The target is the lichenan oligosaccharide-specific IIA component of a Bacillaceae PTS system: MGLSRGEQMETAEQLAFQLILHSGNGRSLAMEALLLAKEKKWDEAEQKLEEANQELIEAHSIQAGLLTNEAKGEKVSISLLFIHAQDHLMNAITVKELCEEILQLWKHLGEVSSS

The starting binder is an antibody Fv: VH: EVQLVQSGAEVKKPGESLKISCKGSGYLFTAPWIGWVRQMPGKGLEWMGIIFLDDSFTRYSPSFQGQVTISADKSITTAYLQWSSLKASDTAMYYCARLRVTGKKAELYWGQGTLVTVSS VL: DIVMTQTPLSSPVTLGQPASISCRSSQSLLSNNGYNPLSWLQQRPGQPPRLLIYKASNRASGVPDRFSGSGAGTDFTLKISRVEAEDVGVYYCMQDLLFPYTFGGGTKVEIK

Predicted starting complex, target first:
Amino acid sequence: MGLSRGEQMETAEQLAFQLILHSGNGRSLAMEALLLAKEKKWDEAEQKLEEANQELIEAHSIQAGLLTNEAKGEKVSISLLFIHAQDHLMNAITVKELCEEILQLWKHLGEVSSS
Amino acid sequence: EVQLVQSGAEVKKPGESLKISCKGSGYLFTAPWIGWVRQMPGKGLEWMGIIFLDDSFTRYSPSFQGQVTISADKSITTAYLQWSSLKASDTAMYYCARLRVTGKKAELYWGQGTLVTVSS
Amino acid sequence: DIVMTQTPLSSPVTLGQPASISCRSSQSLLSNNGYNPLSWLQQRPGQPPRLLIYKASNRASGVPDRFSGSGAGTDFTLKISRVEAEDVGVYYCMQDLLFPYTFGGGTKVEIK
Repeated sequence: MGLSRGEQMETAEQLAFQLILHSGNGRSLAMEALLLAKEKKWDEAEQKLEEANQELIEAHSIQAGLLTNEAKGEKVSISLLFIHAQDHLMNAITVKELCEEILQLWKHLGEVSSS
Repeated sequence: EVQLVQSGAEVKKPGESLKISCKGSGYLFTAPWIGWVRQMPGKGLEWMGIIFLDDSFTRYSPSFQGQVTISADKSITTAYLQWSSLKASDTAMYYCARLRVTGKKAELYWGQGTLVTVSS
Repeated sequence: DIVMTQTPLSSPVTLGQPASISCRSSQSLLSNNGYNPLSWLQQRPGQPPRLLIYKASNRASGVPDRFSGSGAGTDFTLKISRVEAEDVGVYYCMQDLLFPYTFGGGTKVEIK
């Protein structure tokens, strides 16, 4: 019913790599939004956060597909690479959420300074 | 502006060690990863490995596993490529590079290259 | 590792005429998200490589529209609609689906 052992490893490796890449993109875009916010480039910072969100949506869709297959009884081989990929995703989500709050804080401080 | 600035050219003898560097200027430590690419004289390009600067997670291309060490110091946004014992066949141009491809964008940054010459 | 095969190895072209470079991968590059992580790079003499095309058909920022990419799966093409003197160099395809990323062997474009 499921993929062969070789096909499962290739599929799992591809998914893990894509998860790491989309998560890394999301995290790096969120941190770049903070850099732009330090320069008071608010619109550009918010654009970067939206780009970060889109990358994390892609990462989340990969994870959601795996959960759907597992509910159908299809197993995906778990590797250390895949566990590491999950760590990247969770860290990237946390960083992005914190960057959103920090952006709002700096916008508020910038508004008070100019008024 | 993002720049990758590499250490200078090296002339070495077989058996000597070497560590070359790639410093990201204009970066915070936000870059997801930095990689190393070899170009042997008159030849094409080959990825050697990558390192994620946040946690030093490292992946090597199979032909380079055990042949070199990739490391980083994220406090100075610098990646390293290191040989414990150089061979004449290590004579090549070495680039550091960073690629980020998202929905509508791609960013690819290269260092200027470090020429390593290994001869007796 | 995914093997990338480029043809031709050398492409002498009359100035102002088109050039076409083919790249074939040893396995499909179609990702689970429906795109092809295939890039085209240009390396001018004495310079590091430069990104021209990403995801098979997207032109990178600052790249002239005379460069275009097409293809999917295992077969990809870079076209230069009218070769200019500044286009002399070596062109590489590169897959970024799975590490290690791999390059084609390169195609030297030169003016005849």

The site is helical, with hydrophobic F17, I20 and L21, polar N25 and S28, and charged residues such as R27, E32 and E55. Binder residues are marked HC (heavy chain) or LC (light chain), unmarked residues are the target's, and numbering is sequential along each chain. All structures and outcomes here are computed, not measured.

HC F57 rests against L81 and H84, HC V101 makes a backbone hydrogen bond with N25, and HC L108 has no lasting contact. What is your best estimate: does HC F57L + HC V101T + HC L108H strengthen, weaken or preserve binding?

Prediction: Preserves it, by this estimate, so the starting design remains the current lead. HC L57 keeps only L81, HC T101 just grazes E55, and HC H108 stays off the target. The salt bridge from HC D54 to R27 also goes, and the contacts do not explain why these losses cost so little.

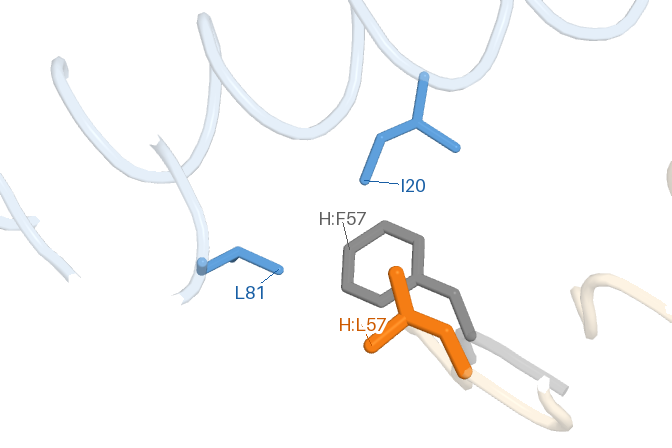
HC F57L near target I20 and L81, with the old binder laid onto the new pose (old side chain gray, new orange, target blue). Throughout, dashed lines are the polar contacts of just the one model drawn; a bond that most other predictions lack is treated as absent in the text.

LC N32 lies against L15, while LC Q27 has no regular partner on the target. Is LC Q27Y + LC N32I an improvement over the current lead?

Prediction: No, it's on par, and the variant is set aside. Neither new residue holds a contact, which suggests that touching L15 matters little.

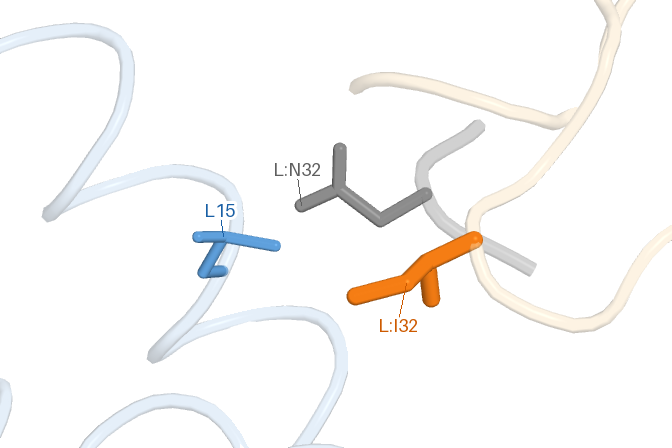
LC N32I beside target L15.

HC F52 sits against I20 and H88, whereas HC L108 and LC P37 do not engage the target. Does HC F52L + HC L108I + LC P37Y weaken or strengthen binding?

Prediction: Weakens. HC L52 only brushes H88, LC Y37 skims H22 and E58, HC I108 finds no partner, and the binder shifts. Losing the aromatic ring may loosen the fit, though that swap is not tested alone.

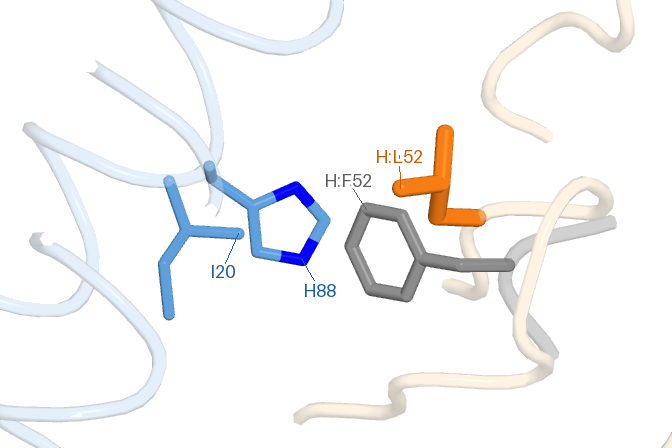
HC F52L with target I20 and H88.

Besides HC F52 on I20 and H88, consider HC R59, salt-bridged to E13, and LC F99, resting on F17. Would you expect HC F52I + HC R59K + LC F99Y to strengthen, weaken or preserve binding?

Prediction: Preserves it, and the current lead stays. HC I52 retains I20, HC K59 keeps the salt bridge and reaches F17, and LC Y99 holds F17 while adding a backbone hydrogen bond with Q14. In this company the ring at HC 52 seems dispensable, perhaps because I20 stays covered.

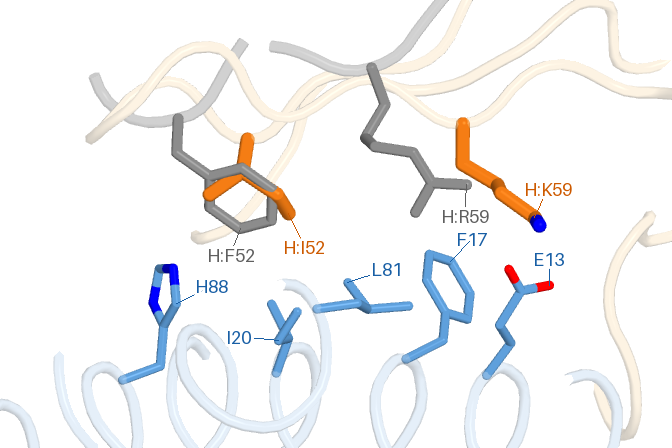
HC F52I + HC R59K among target E13, F17, I20, L81 and H88.

HC R100 lies across N25 and L29, hydrogen-bonds to S28 and pairs with E32, though near the like-charged K48. HC R59 pairs with E13, and LC D96 grazes Q18. Does HC R59M + HC R100H + LC D96T improve on the current lead?

Prediction: No, it's a step backward. HC H100 keeps only the packing, HC M59 trades E13 for F17, LC T96 still grazes Q18, and the pose moves. The lost salt bridges are a plausible cause.

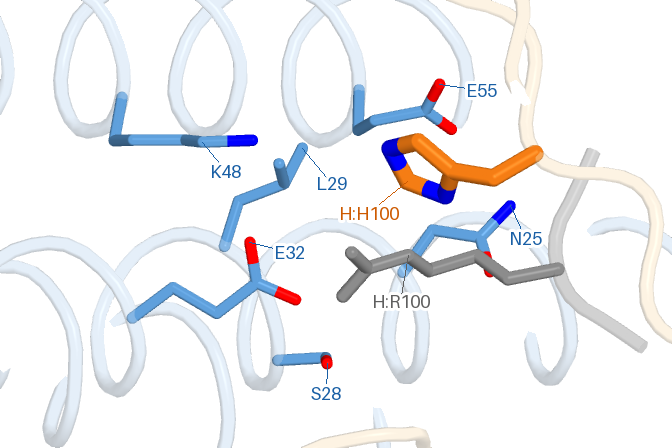
HC R100H with target N25, S28, L29, E32, K48 and E55.

Recall that HC R100 bonds to S28 and E32, and HC V101 to N25. Does HC R100K + HC V101T weaken or strengthen binding?

Prediction: Weakens. Lysine still lies on N25 and L29 but bonds to neither S28 nor E32, and HC T101 loses contact. Since HC V101T was tolerated in an earlier variant, suspicion falls on the lysine: its charge apparently cannot replace arginine's longer reach and forked hydrogen-bonding tip.

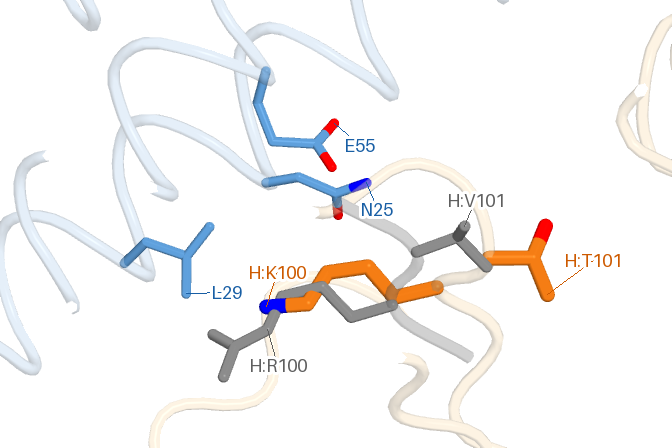
HC R100K + HC V101T near target N25, L29 and E55, with the old binder laid onto the new pose.

HC F29, in the first heavy-chain loop, has no stable contact, unlike HC R100 with its hold on S28 and E32. What do you estimate for HC F29Y + HC R100H: stronger, weaker or preserved binding?

Prediction: Weaker, by this estimate. HC Y29 scarcely reaches L35, HC H100 keeps just N25 and L29, and the binder shifts. Each variant lacking this arginine loses the same polar bonds, strengthening the inference that they matter.

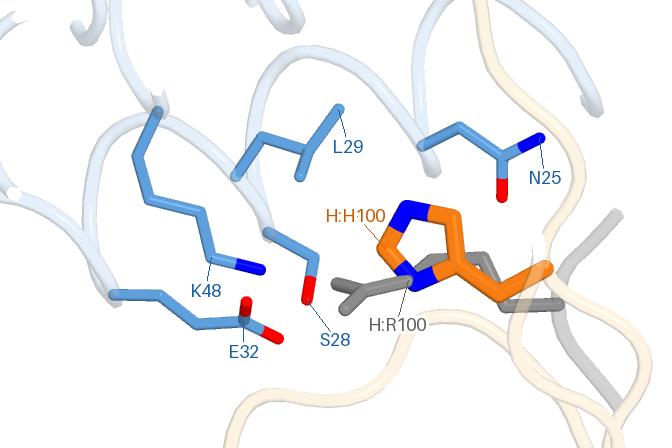
HC R100H with target N25, S28, L29, E32 and K48.

HC D54 forms a salt bridge with R27, while HC E107 sits near the like-charged E32. Is HC D54K + HC E107R an improvement over the current lead?

Prediction: No, it's a large step backward. No reliable pose emerges, so there are no new contacts to read. Lysine facing R27 would probably turn attraction into repulsion, but the two charge reversals cannot be separated.

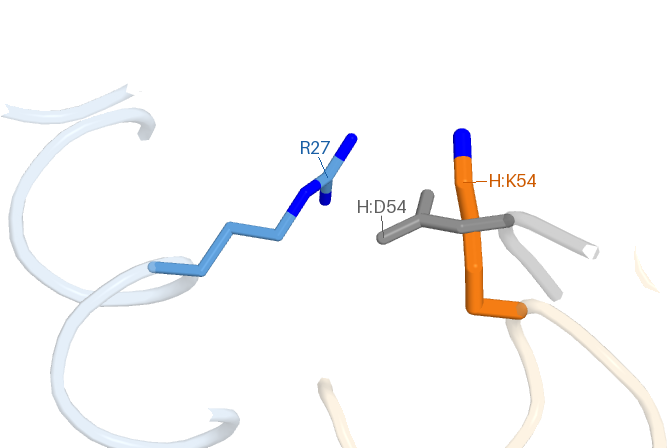
HC D54K with target R27.

HC W33 lightly touches L21, HC F57 covers L81 and H84, and LC Y101 leans on F17. Does HC W33F + HC F57L + LC Y101R weaken or strengthen binding?

Prediction: Neither; it's steady, and the swaps are not kept. HC F33 settles on L21, HC L57 makes only glancing contacts, and LC R101 leaves the target. Closer packing at L21 and a new backbone hydrogen bond between LC F99 and Q14 may offset the losses.

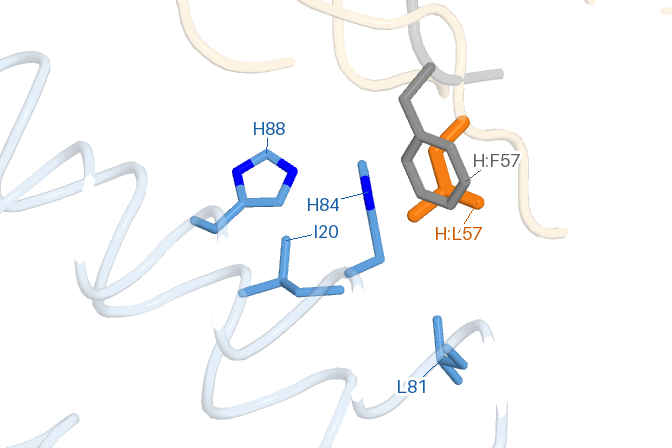
HC F57L among target I20, L81, H84 and H88.

HC G103, in the third heavy-chain loop, hardly reaches E55, and neither HC L108 nor LC S31 holds a contact. By your estimate, does HC G103I + HC L108I + LC S31H strengthen, weaken or preserve binding?

Prediction: Strengthens, and this variant becomes the current lead. HC I103 presses against E55 and E58 and makes a backbone hydrogen bond with E55. LC H31 merely brushes E58, and HC I108 remains out of contact. Elsewhere the packing rearranges, with HC W33 gaining F17 and I20. Filling the space beside glycine is the likeliest benefit, although no swap is isolated.

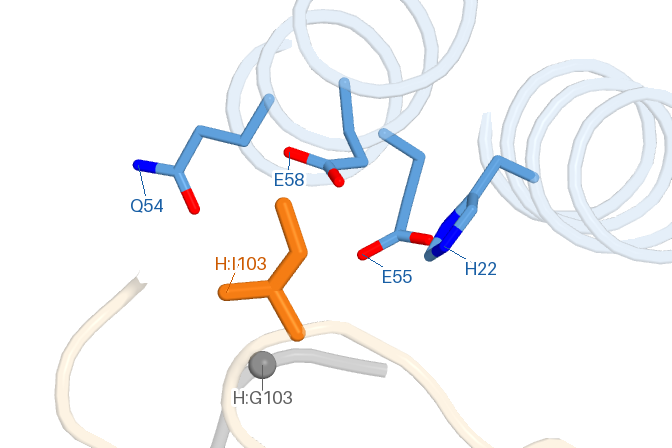
HC G103I with target H22, Q54, E55 and E58.

LC P37 and LC A60, in the first and second light-chain loops, have no persistent target contacts. Is LC P37Y + LC A60F an improvement over the current lead?

Prediction: Yes, an improvement, and both swaps are carried forward. Neither ring engages the target, so direct contacts do not explain it. HC F52 regains I20 and HC R59 adds a hydrogen bond to Q14, hinting at an indirect effect on how the loops sit.

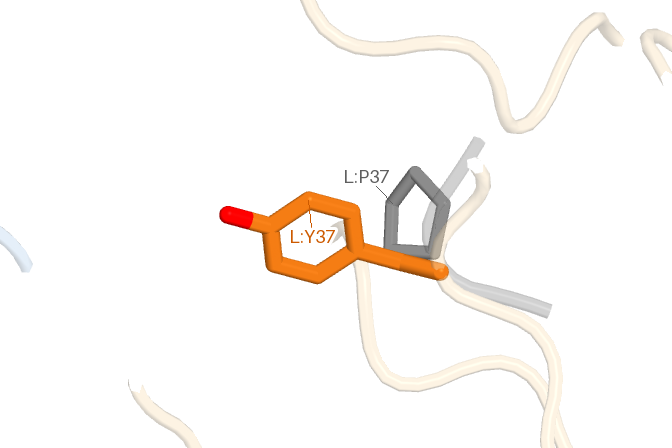
LC P37Y, with no target residue close enough to draw.

HC F52 now covers I20, G24 and H88, HC D55 nestles against and hydrogen-bonds to H84 and H88, and HC T102 touches N25 and E55. Does HC F52Y + HC D55G + HC T102V weaken or strengthen binding?

Prediction: Weakens, and greatly. HC G55 loses both histidines and HC Y52 loses I20, while HC V102 keeps its neighbours. Removing the carboxylate that accepts the histidines' hydrogen bonds is a likely cause, though the other swaps may contribute.

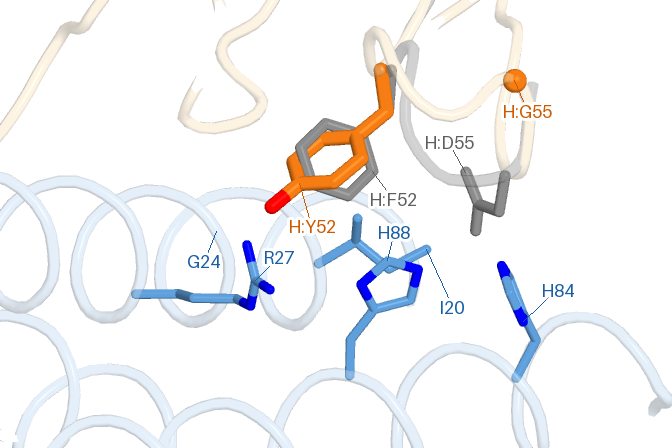
HC F52Y + HC D55G among target I20, G24, R27, H84 and H88.

HC L28 has no lasting contact, and HC T102 rests on N25 and E55. Would you estimate that HC L28I + HC T102V strengthens, weakens or preserves binding?

Prediction: Weakens, by this estimate. HC I28 gains L35, but HC V102 loses E55, HC T30 leaves M31, and HC R59 drops its bond to Q14. Threonine's hydroxyl may suit these polar surroundings better than valine's methyl, but that swap never appears alone.

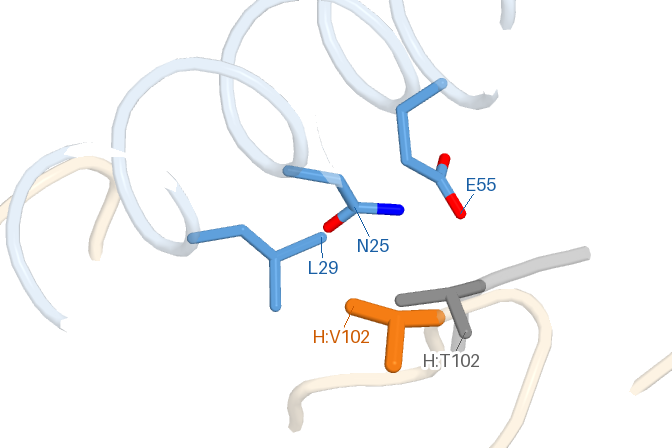
HC T102V with target N25, L29 and E55.

HC I103 lies against Q54 and E55, with a backbone hydrogen bond to the latter, while LC Y101 now only skims F17 and L21. Does HC I103V + LC Y101N improve on the current lead?

Prediction: No, it's a step backward. HC V103 keeps the hydrogen bond but moves its packing to E58, and LC N101 is out of contact. HC W33 and HC F57 both lose F17, so the smaller side chains may loosen the wider fit.

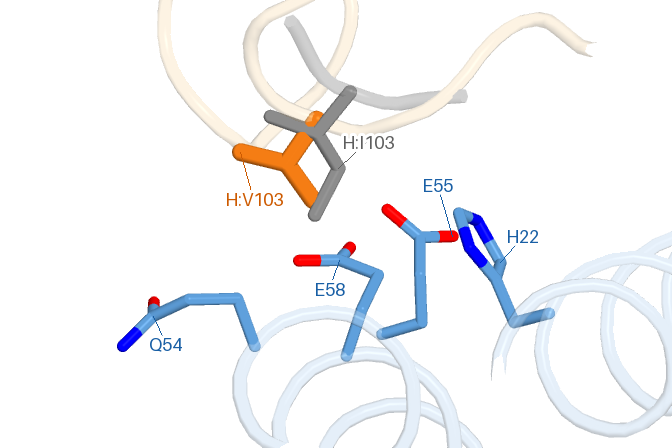
HC I103V with target H22, Q54, E55 and E58.

The best design overall carries HC G103I + HC L108I + LC S31H + LC P37Y + LC A60F. It is predicted to bind far better than the start, with moderate confidence in the modelled interface.

Its sequence is: VH: EVQLVQSGAEVKKPGESLKISCKGSGYLFTAPWIGWVRQMPGKGLEWMGIIFLDDSFTRYSPSFQGQVTISADKSITTAYLQWSSLKASDTAMYYCARLRVTIKKAEIYWGQGTLVTVSS VL: DIVMTQTPLSSPVTLGQPASISCRSSQSLLHNNGYNYLSWLQQRPGQPPRLLIYKASNRFSGVPDRFSGSGAGTDFTLKISRVEAEDVGVYYCMQDLLFPYTFGGGTKVEIK

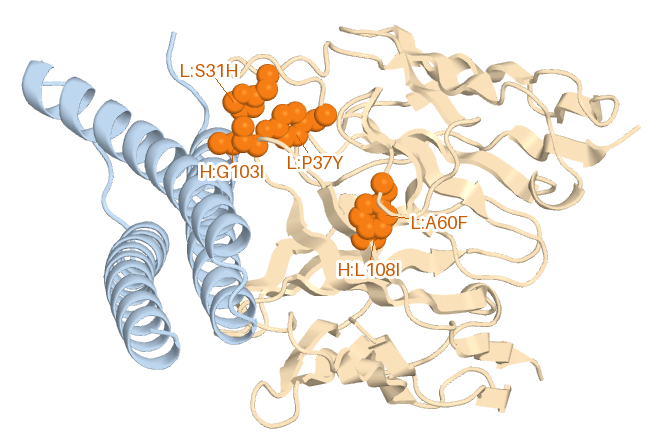
The whole final complex, target pale blue and binder pale orange, with side chains that differ from the start as orange spheres.

So what does this target want? The predictions favor an interface carried mainly by the heavy chain: arginine at HC 100 for S28 and E32, aspartates at HC 54 and HC 55 for R27 and the H84/H88 pair, and a positive residue at HC 59 for E13. They favor hydrophobic cover over F17, I20 and L21 from HC 33, HC 52, HC 57 and LC 99, with threonine at HC 102 and isoleucine at HC 103 beside E55. Aromatics at LC 37 and LC 60 may together help indirectly.

Although the swaps all come in groups, the predictions argue against replacing HC R100, reversing the charges at HC 54 and HC 107 together, stripping the side chain from HC D55, or shrinking HC I103.